Scientist: The target is an HTH tetR-type domain-containing protein from Actinomycetes, possibly just one domain of it: MRADAARNLELVLTTGARMLAEDPATSIAAIAAEAGVDRRTVYRRFTSREELLTAVYQARLDAIEAAIEAARLREAPVPVALYQYVQGIVRVNRTWPTEVSRMRSDPEIWARRQRAVEEVDRFLKRATYEGFLRAGLPARWPGSVLGALVRLSTKDLSVLNDVQAADVIVDTFLRALGTASSLDRREW

The starting minibinder is: MSYYKKGIVVWSKLDYDKLSKEDIKFVNKAAYKYHKRVIGGNLSEEEKKKADEIREEINKIAAR

All structures and binding outcomes here are computed rather than measured.

Is the binder mutant Lys33→Pro/Lys36→Tyr/Lys50→Arg predicted to improve on the parent sequence?

Colleague: No, it is a predicted step backward. In the parent, Lys33 on helix 2 lies against the target's Arg185 and Trp188, and Lys50 on helix 3 also meets that tryptophan. Lys36 forms a salt bridge with target Asp167, despite nearby Arg185. The mutant has no reliable pose, but proline may disrupt the helix, and tyrosine cannot keep the salt bridge.

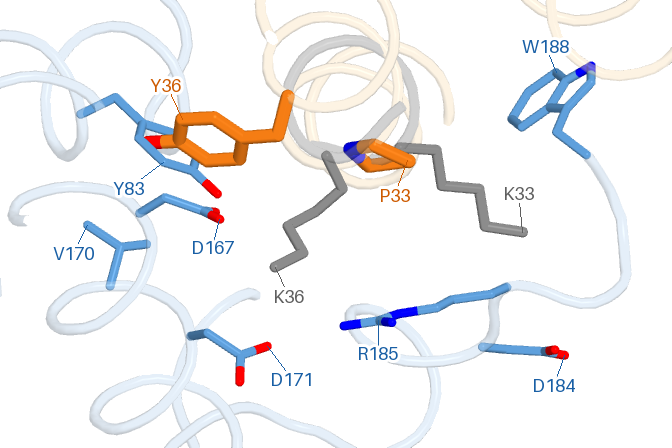
Lys36→Tyr/Lys33→Pro overlaid on the earlier pose near Asp167, Arg185 and Trp188, with old side chains gray, new ones orange and target residues blue. These views use one predicted model apiece and draw its polar contacts as dashes; the text goes by what most predictions agree on, which may be fewer bonds.

Scientist: Is Leu14→Tyr/Lys21→Glu/Lys29→Gln likely to gain or lose affinity?

Colleague: Likely to lose it. Leu14, in a loop, and Lys21, on helix 2, only graze the target's Pro77 and Tyr129. Lys29 does more, resting on target Asp184 and pairing with Glu187. Neutral glutamine would give up that charge pair, a plausible cost, though the mutant's placement is uncertain.

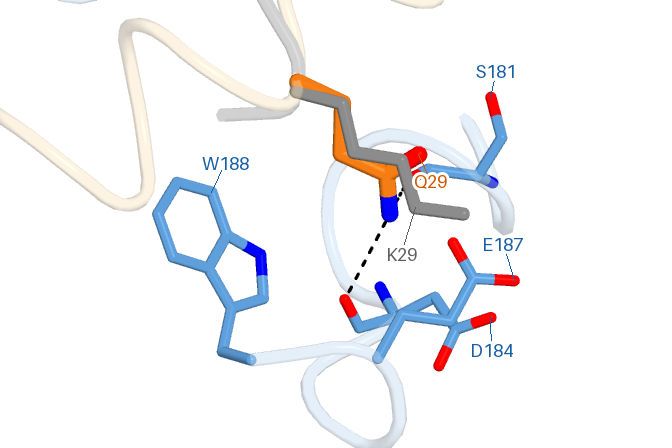
Lys29→Gln with the target's Asp184, Glu187 and Trp188.

Scientist: Is the binder improved by Lys33→Leu/Lys36→Trp/Ile54→Tyr?

Colleague: It appears not; predicted binding worsens. Two helix 2 charges go, including the partner of target Asp167, and a ring replaces Ile54, which sits against target Trp188 from helix 3. Crowding or lost charge could be responsible, but no dependable complex emerges to distinguish them.

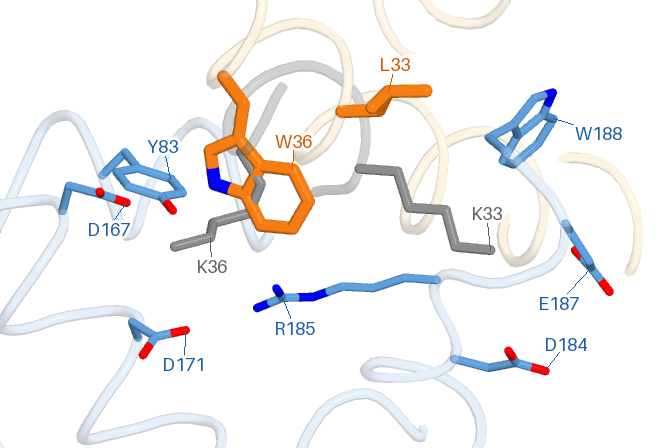
Lys36→Trp/Lys33→Leu overlaid on the earlier pose near the target's Asp167, Arg185 and Trp188.

Scientist: Would Lys33→Val/Lys36→Asp/Arg37→Ile be expected to bind better or worse than the parent sequence?

Colleague: Worse, by the prediction, and its docking is unresolved. Aspartate at 36 would face the target's Asp167, turning attraction into repulsion. Isoleucine cannot supply Arg37's side-chain hydrogen bond to the backbone of target Trp188. Either could matter, as could the valine.

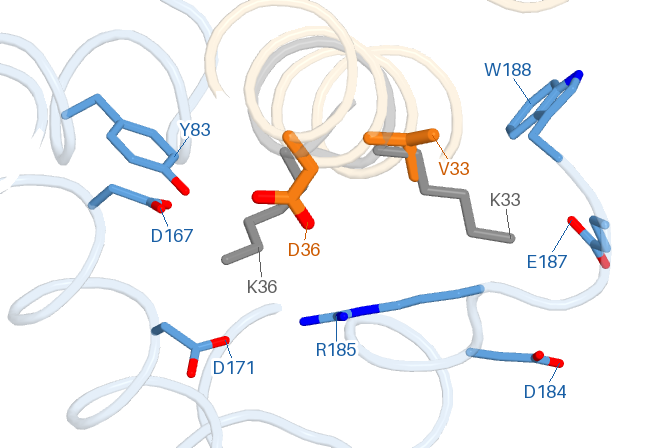
Lys36→Asp/Lys33→Val overlaid on the earlier pose near the target's Asp167, Asp171 and Trp188.

Scientist: Does Lys33→Val alone sacrifice predicted binding strength?

Colleague: Yes, predicted strength drops, and the binder finds no convincing pose. Lysine's long chain reaches the target's Arg185 and Trp188. Valine is shorter and less favorable in helices, which may matter in this background.

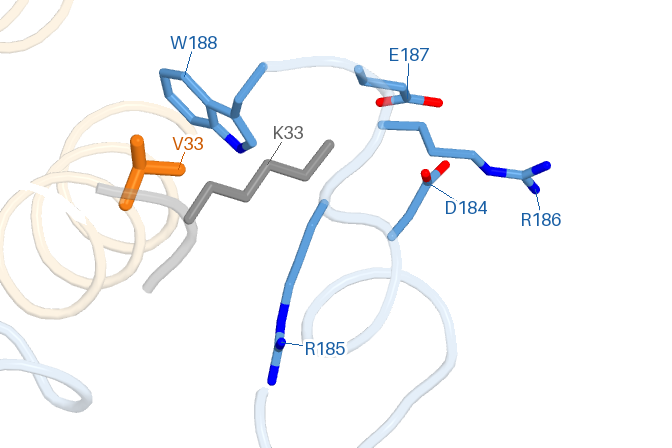
Lys33→Val with the target's Arg185 and Trp188.

Scientist: Consider Lys29→Tyr/Ala31→Val/Tyr32→Val. Does it raise, lower or preserve modelled binding?

Colleague: It lowers modelled binding, leaving no trustworthy arrangement. On the parent's helix 2, Tyr32 spreads across the target's Pro79, Tyr83, Phe132 and Leu174, a hydrophobic patch that valine probably cannot cover. Lys29's charge also goes, and Ala31 grows where it skims target Pro79 and Val80.

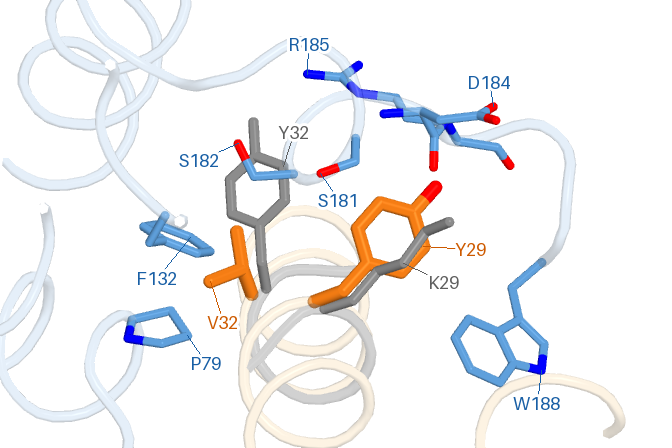
Tyr32→Val/Lys29→Tyr overlaid on the earlier pose near the target's Pro79, Phe132 and Asp184.

Scientist: Is Ser12→Asn/Lys33→Val/Glu47→Asp predicted to improve on the parent sequence?

Colleague: Yes, a predicted improvement, and it becomes the parent. Ser12 on helix 1 has no stable partner, whereas Asn12 hydrogen bonds to the target's Arg72. Val33 keeps lysine's contacts with target Arg185 and Trp188, and binder Tyr32 now meets Arg185 too. Position 47 on helix 3 has no lasting contact either way.

Since valine alone does worse, the benefit seems to need one or both accompanying edits. Asparagine's longer polar reach is the most visible explanation, though it is not isolated.

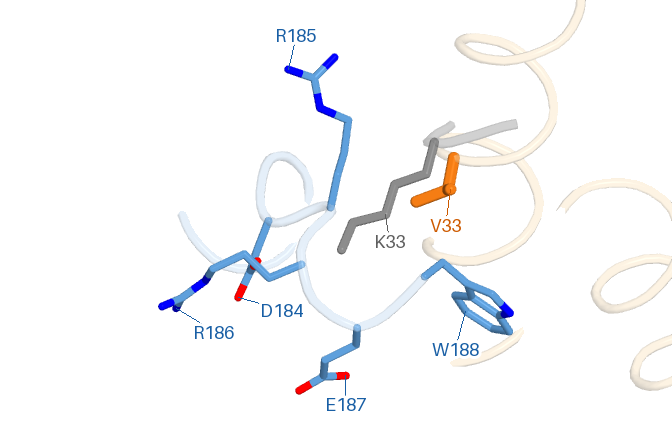
Lys33→Val with the target's Asp184, Arg185 and Trp188.

Scientist: Is Val9→Glu/Phe26→Leu/Asn59→Asp likely to gain or lose affinity?

Colleague: Likely to gain it, so all three edits carry forward. Leu26 on helix 2 rests against the target's Trp188, as phenylalanine does. Positions 9 and 59, on helices 1 and 3, make no persistent target contact before or after. Binder Lys29 gains a hydrogen bond to the backbone of target Ser181, while Lys50 leaves Trp188. These shifts don't reveal which edit helps.

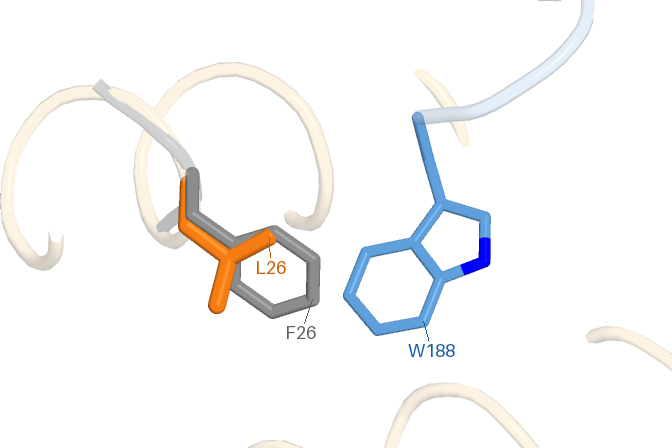
Phe26→Leu beside the target's Trp188.

Scientist: Is the binder improved by Leu26→Lys?

Colleague: It appears not; predicted binding worsens sharply. Lysine still lies against the target's Trp188, and binder Ile39 even picks up target Tyr83, so lost contacts don't explain it. My inference is that a charged side chain suits this spot beside the indole ring less well than hydrophobic leucine or phenylalanine.

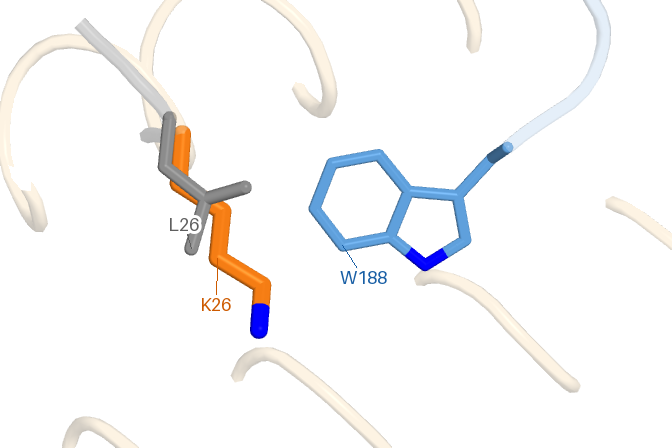
Leu26→Lys beside the target's Trp188.

Scientist: Would Tyr4→Glu/Lys25→Arg/Ile54→Phe be expected to bind better or worse than the parent sequence?

Colleague: Far worse in the prediction, with no settled pose. Tyr4 on helix 1 hydrogen bonds to the target's Gln84, and shorter glutamate may not reach. Phenylalanine at 54 might crowd target Trp188. The helix 2 edit keeps the charge of Lys25, which only brushes target Glu130.

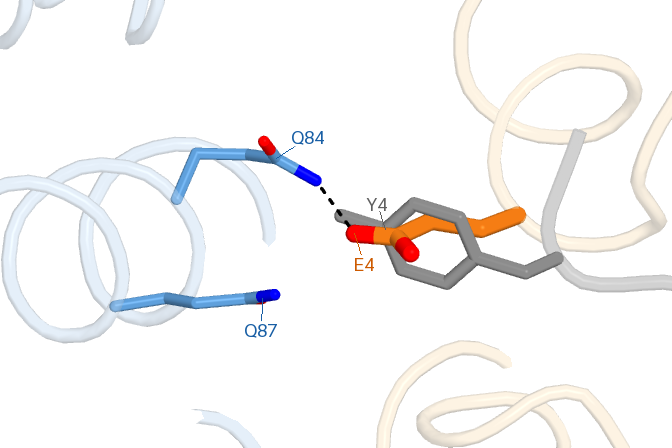
Tyr4→Glu with the target's Gln84 and Gln87.

Scientist: Does Asp23→Glu/Leu26→Phe/Glu57→Met sacrifice predicted binding strength?

Colleague: No, predicted strength improves, making this the new parent. The restored Phe26 keeps the contact with target Trp188, while Met57 on helix 3 makes less contact with it than Glu57 does. Position 23 on helix 2 has no regular partner in either form. Binder Arg37 regains its hydrogen bond to Trp188's backbone. Both directions of the swap at 26 occur in improved mutants, so phenylalanine cannot simply take the credit.

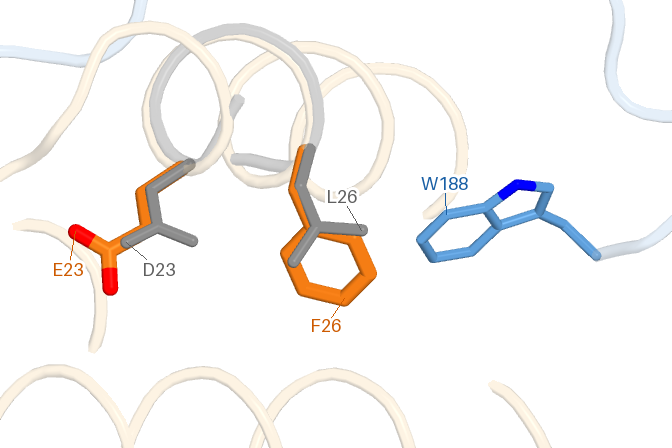
Leu26→Phe/Asp23→Glu with the target's Trp188.

Scientist: Consider Tyr32→Phe/Ile39→Leu/Ile54→Trp. Does it raise, lower or preserve modelled binding?

Colleague: It lowers modelled binding greatly. The parent's Tyr32 nestles among the target's Pro79, Phe132, Leu174, Leu183 and Arg185, and phenylalanine removes only its hydroxyl. Ile39, in the loop after helix 2, touches target Val163 and Asp167. Tryptophan at 54 is the largest change and may not fit beside target Trp188, but without a credible pose that remains a guess.

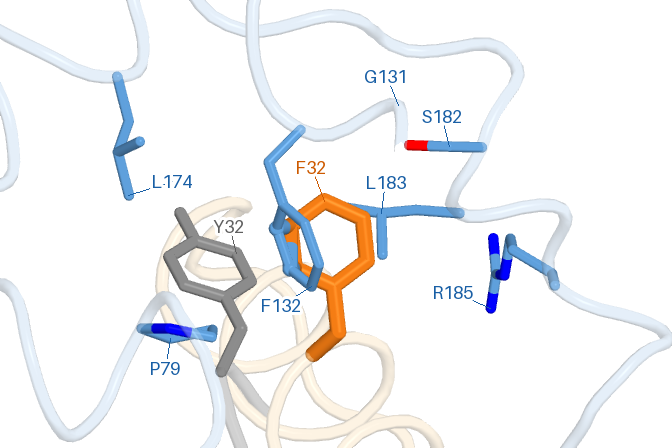
Tyr32→Phe among the target's Pro79, Phe132, Leu174, Leu183 and Arg185.

Scientist: Is Ile39→Gln predicted to improve on the parent sequence?

Colleague: Yes, it is a predicted improvement and is kept. Isoleucine offers only hydrocarbon to the target's Val163 and Asp167. Glutamine gives up the valine contact but stays against Asp167 and hydrogen bonds to it, while binder Lys36 loses its salt bridge to that aspartate. As this is a single edit, the gain belongs to glutamine, probably because its amide suits a carboxylate neighbor.

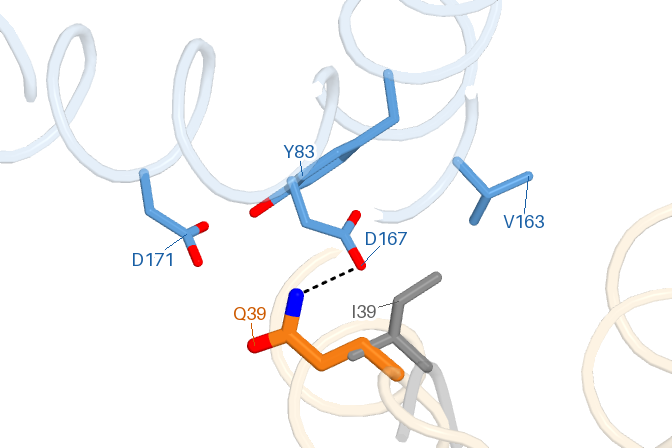
Ile39→Gln with the target's Val163 and Asp167.

Scientist: Is Lys29→Asn/Ala30→Ser/Ala31→Tyr likely to gain or lose affinity?

Colleague: Likely to lose a great deal, and no clear binding mode emerges. Lys29 now hydrogen bonds to the backbone of target Ser181 and Asp184, a reach asparagine probably lacks. The alanines fit closely, Ala30 against target Trp188 and Ala31 against Pro77 and Pro79. Serine adds polarity to that face of helix 2, and tyrosine may be too big.

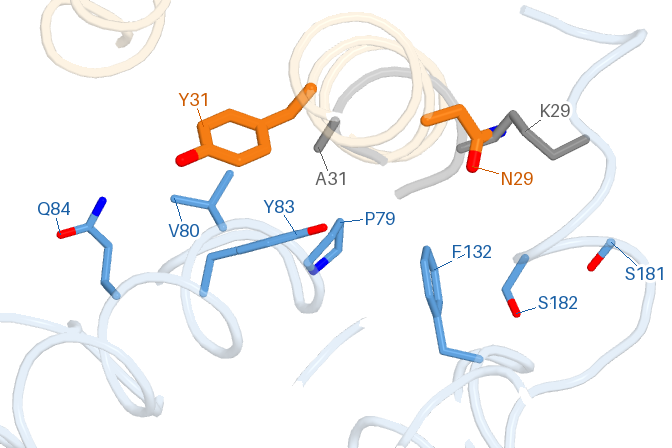
Lys29→Asn/Ala31→Tyr near the target's Pro79, Ser181 and Ser182.

Scientist: Is the binder improved by Tyr16→Glu/Ala30→Tyr/Tyr32→Met?

Colleague: It appears not; predicted binding is much worse. Tyr16, in the loop after helix 1, covers the target's Ala76 and Pro77, a nonpolar surface that glutamate should suit poorly. The other edits put a ring into Ala30's small space by target Trp188 and remove one from the patch around target Phe132. The pose is too uncertain to apportion blame.

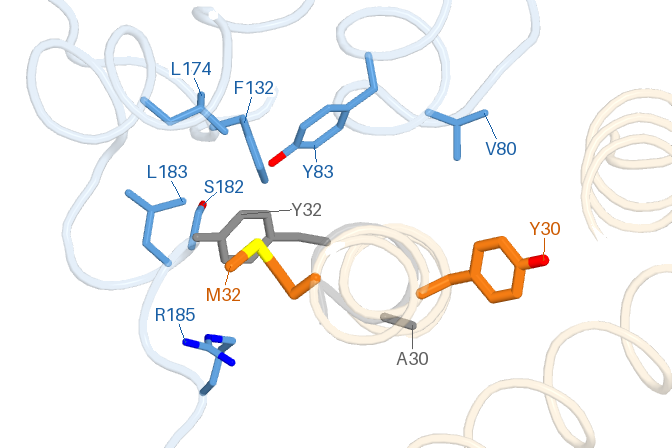
Tyr32→Met/Ala30→Tyr overlaid on the earlier pose near the target's Phe132, Leu174 and Arg185.

Scientist: Would Tyr16→Glu/Asn28→Leu/Val33→Ile be expected to bind better or worse than the parent sequence?

Colleague: Much worse, as computed, with no reliable docking. Asn28 on helix 2 hydrogen bonds to the target's Glu130 and the backbone of Val78, and leucine's side chain can do neither. Tyr16's ring goes again, and isoleucine adds a little bulk by target Arg185 and Trp188. The missing hydrogen bonds are a plausible cause, but not an isolated one.

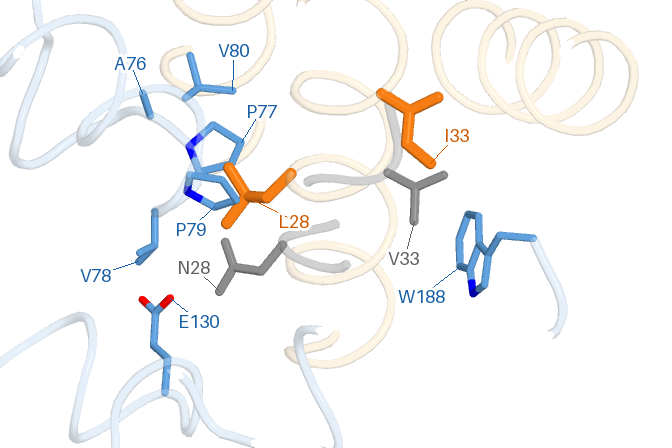
Asn28→Leu/Val33→Ile overlaid on the earlier pose near the target's Val78, Glu130 and Trp188.

Scientist: Does Tyr16→Asn/Ala30→Arg/Val33→Leu sacrifice predicted binding strength?

Colleague: Yes, predicted strength falls steeply, and the binder cannot be placed with confidence. Asparagine would cover less of target Pro77 than tyrosine does. Arginine and leucine both enlarge side chains facing target Trp188, and arginine brings positive charge toward the target's arginine-rich tail. Any of these could contribute.

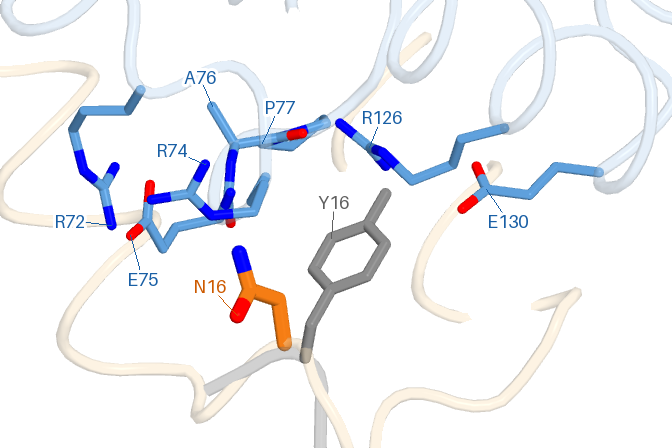
Tyr16→Asn overlaid on the earlier pose near the target's Ala76 and Pro77.

Scientist: Consider Tyr4→His/Ile8→His/Arg37→Trp. Does it raise, lower or preserve modelled binding?

Colleague: It lowers modelled binding by a large margin. His4 loses Tyr4's hydrogen bonds to the target's Gln84 and Gln87. Further along helix 1, His8 keeps isoleucine's contact with Gln84 and adds a hydrogen bond. Trp37 leans on target Trp188 but lacks arginine's bond to its backbone, and binder Lys29 slips off target Ser182. The new contacts apparently fail to repay the losses.

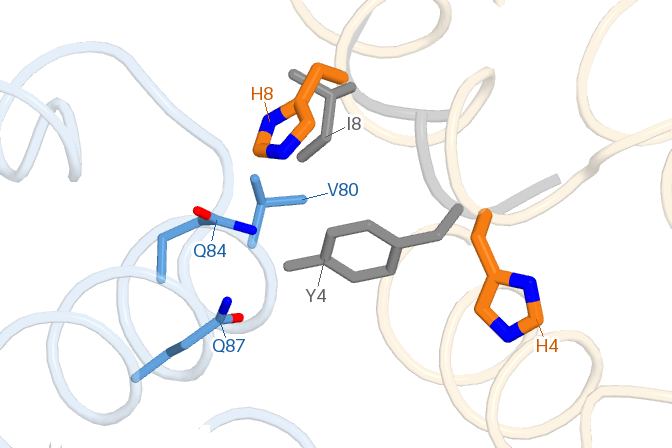
Ile8→His/Tyr4→His with the target's Val80, Gln84 and Gln87.

Scientist: Which design is best overall?

Colleague: The parent sequence reached with Ile39→Gln, which has a confidently modelled interface and is predicted to bind far better than the start. It carries Val9→Glu/Ser12→Asn/Asp23→Glu/Lys33→Val/Ile39→Gln/Glu47→Asp/Glu57→Met/Asn59→Asp, with position 26 back at phenylalanine.

Its sequence is: MSYYKKGIEVWNKLDYDKLSKEEIKFVNKAAYVYHKRVQGGNLSEEDKKKADEIREMIDKIAAR

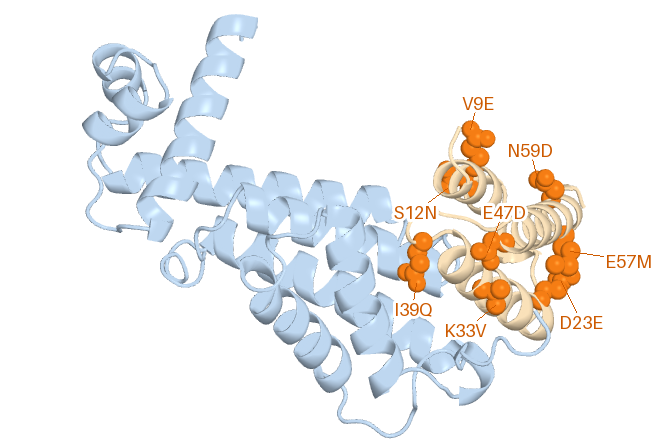
The final complex, with the target pale blue, the binder pale orange and side chains that differ from the start as orange spheres.

Scientist: What does this target want from a binder?

Colleague: The predictions favor a close-fitting helix 2 with polar anchors around it. Binder Tyr32 fills the patch around target Pro79, Phe132 and Leu174, while Tyr16, Trp11, Val27 and small Ala31 cover target Pro77. The target's Trp188 is best served by hydrophobic neighbors: phenylalanine or leucine at 26, and compact Ala30, Val33 and Ile54, although valine helps only as part of a combination, if at all.

The favored polar side chains have the reach to meet specific target partners. Binder Tyr4 bonds to Gln84 and Gln87, Asn12 to Arg72, and Asn28 to Glu130 and the Val78 backbone. Binder Lys29 and Arg37 hold the backbone of the target's tail. On the acidic stretch, binder Gln39 and His35 bond to target Asp167, and Lys36 pairs with Asp171.

The predictions argue most directly against lysine at 26, and for an amide over isoleucine at 39. Less certainly, since these edits come in groups, they discourage bulk at 30, 31 and 54, replacing the tyrosines at 4, 16 and 32, and removing the polar groups at 28, 29, 36 and 37.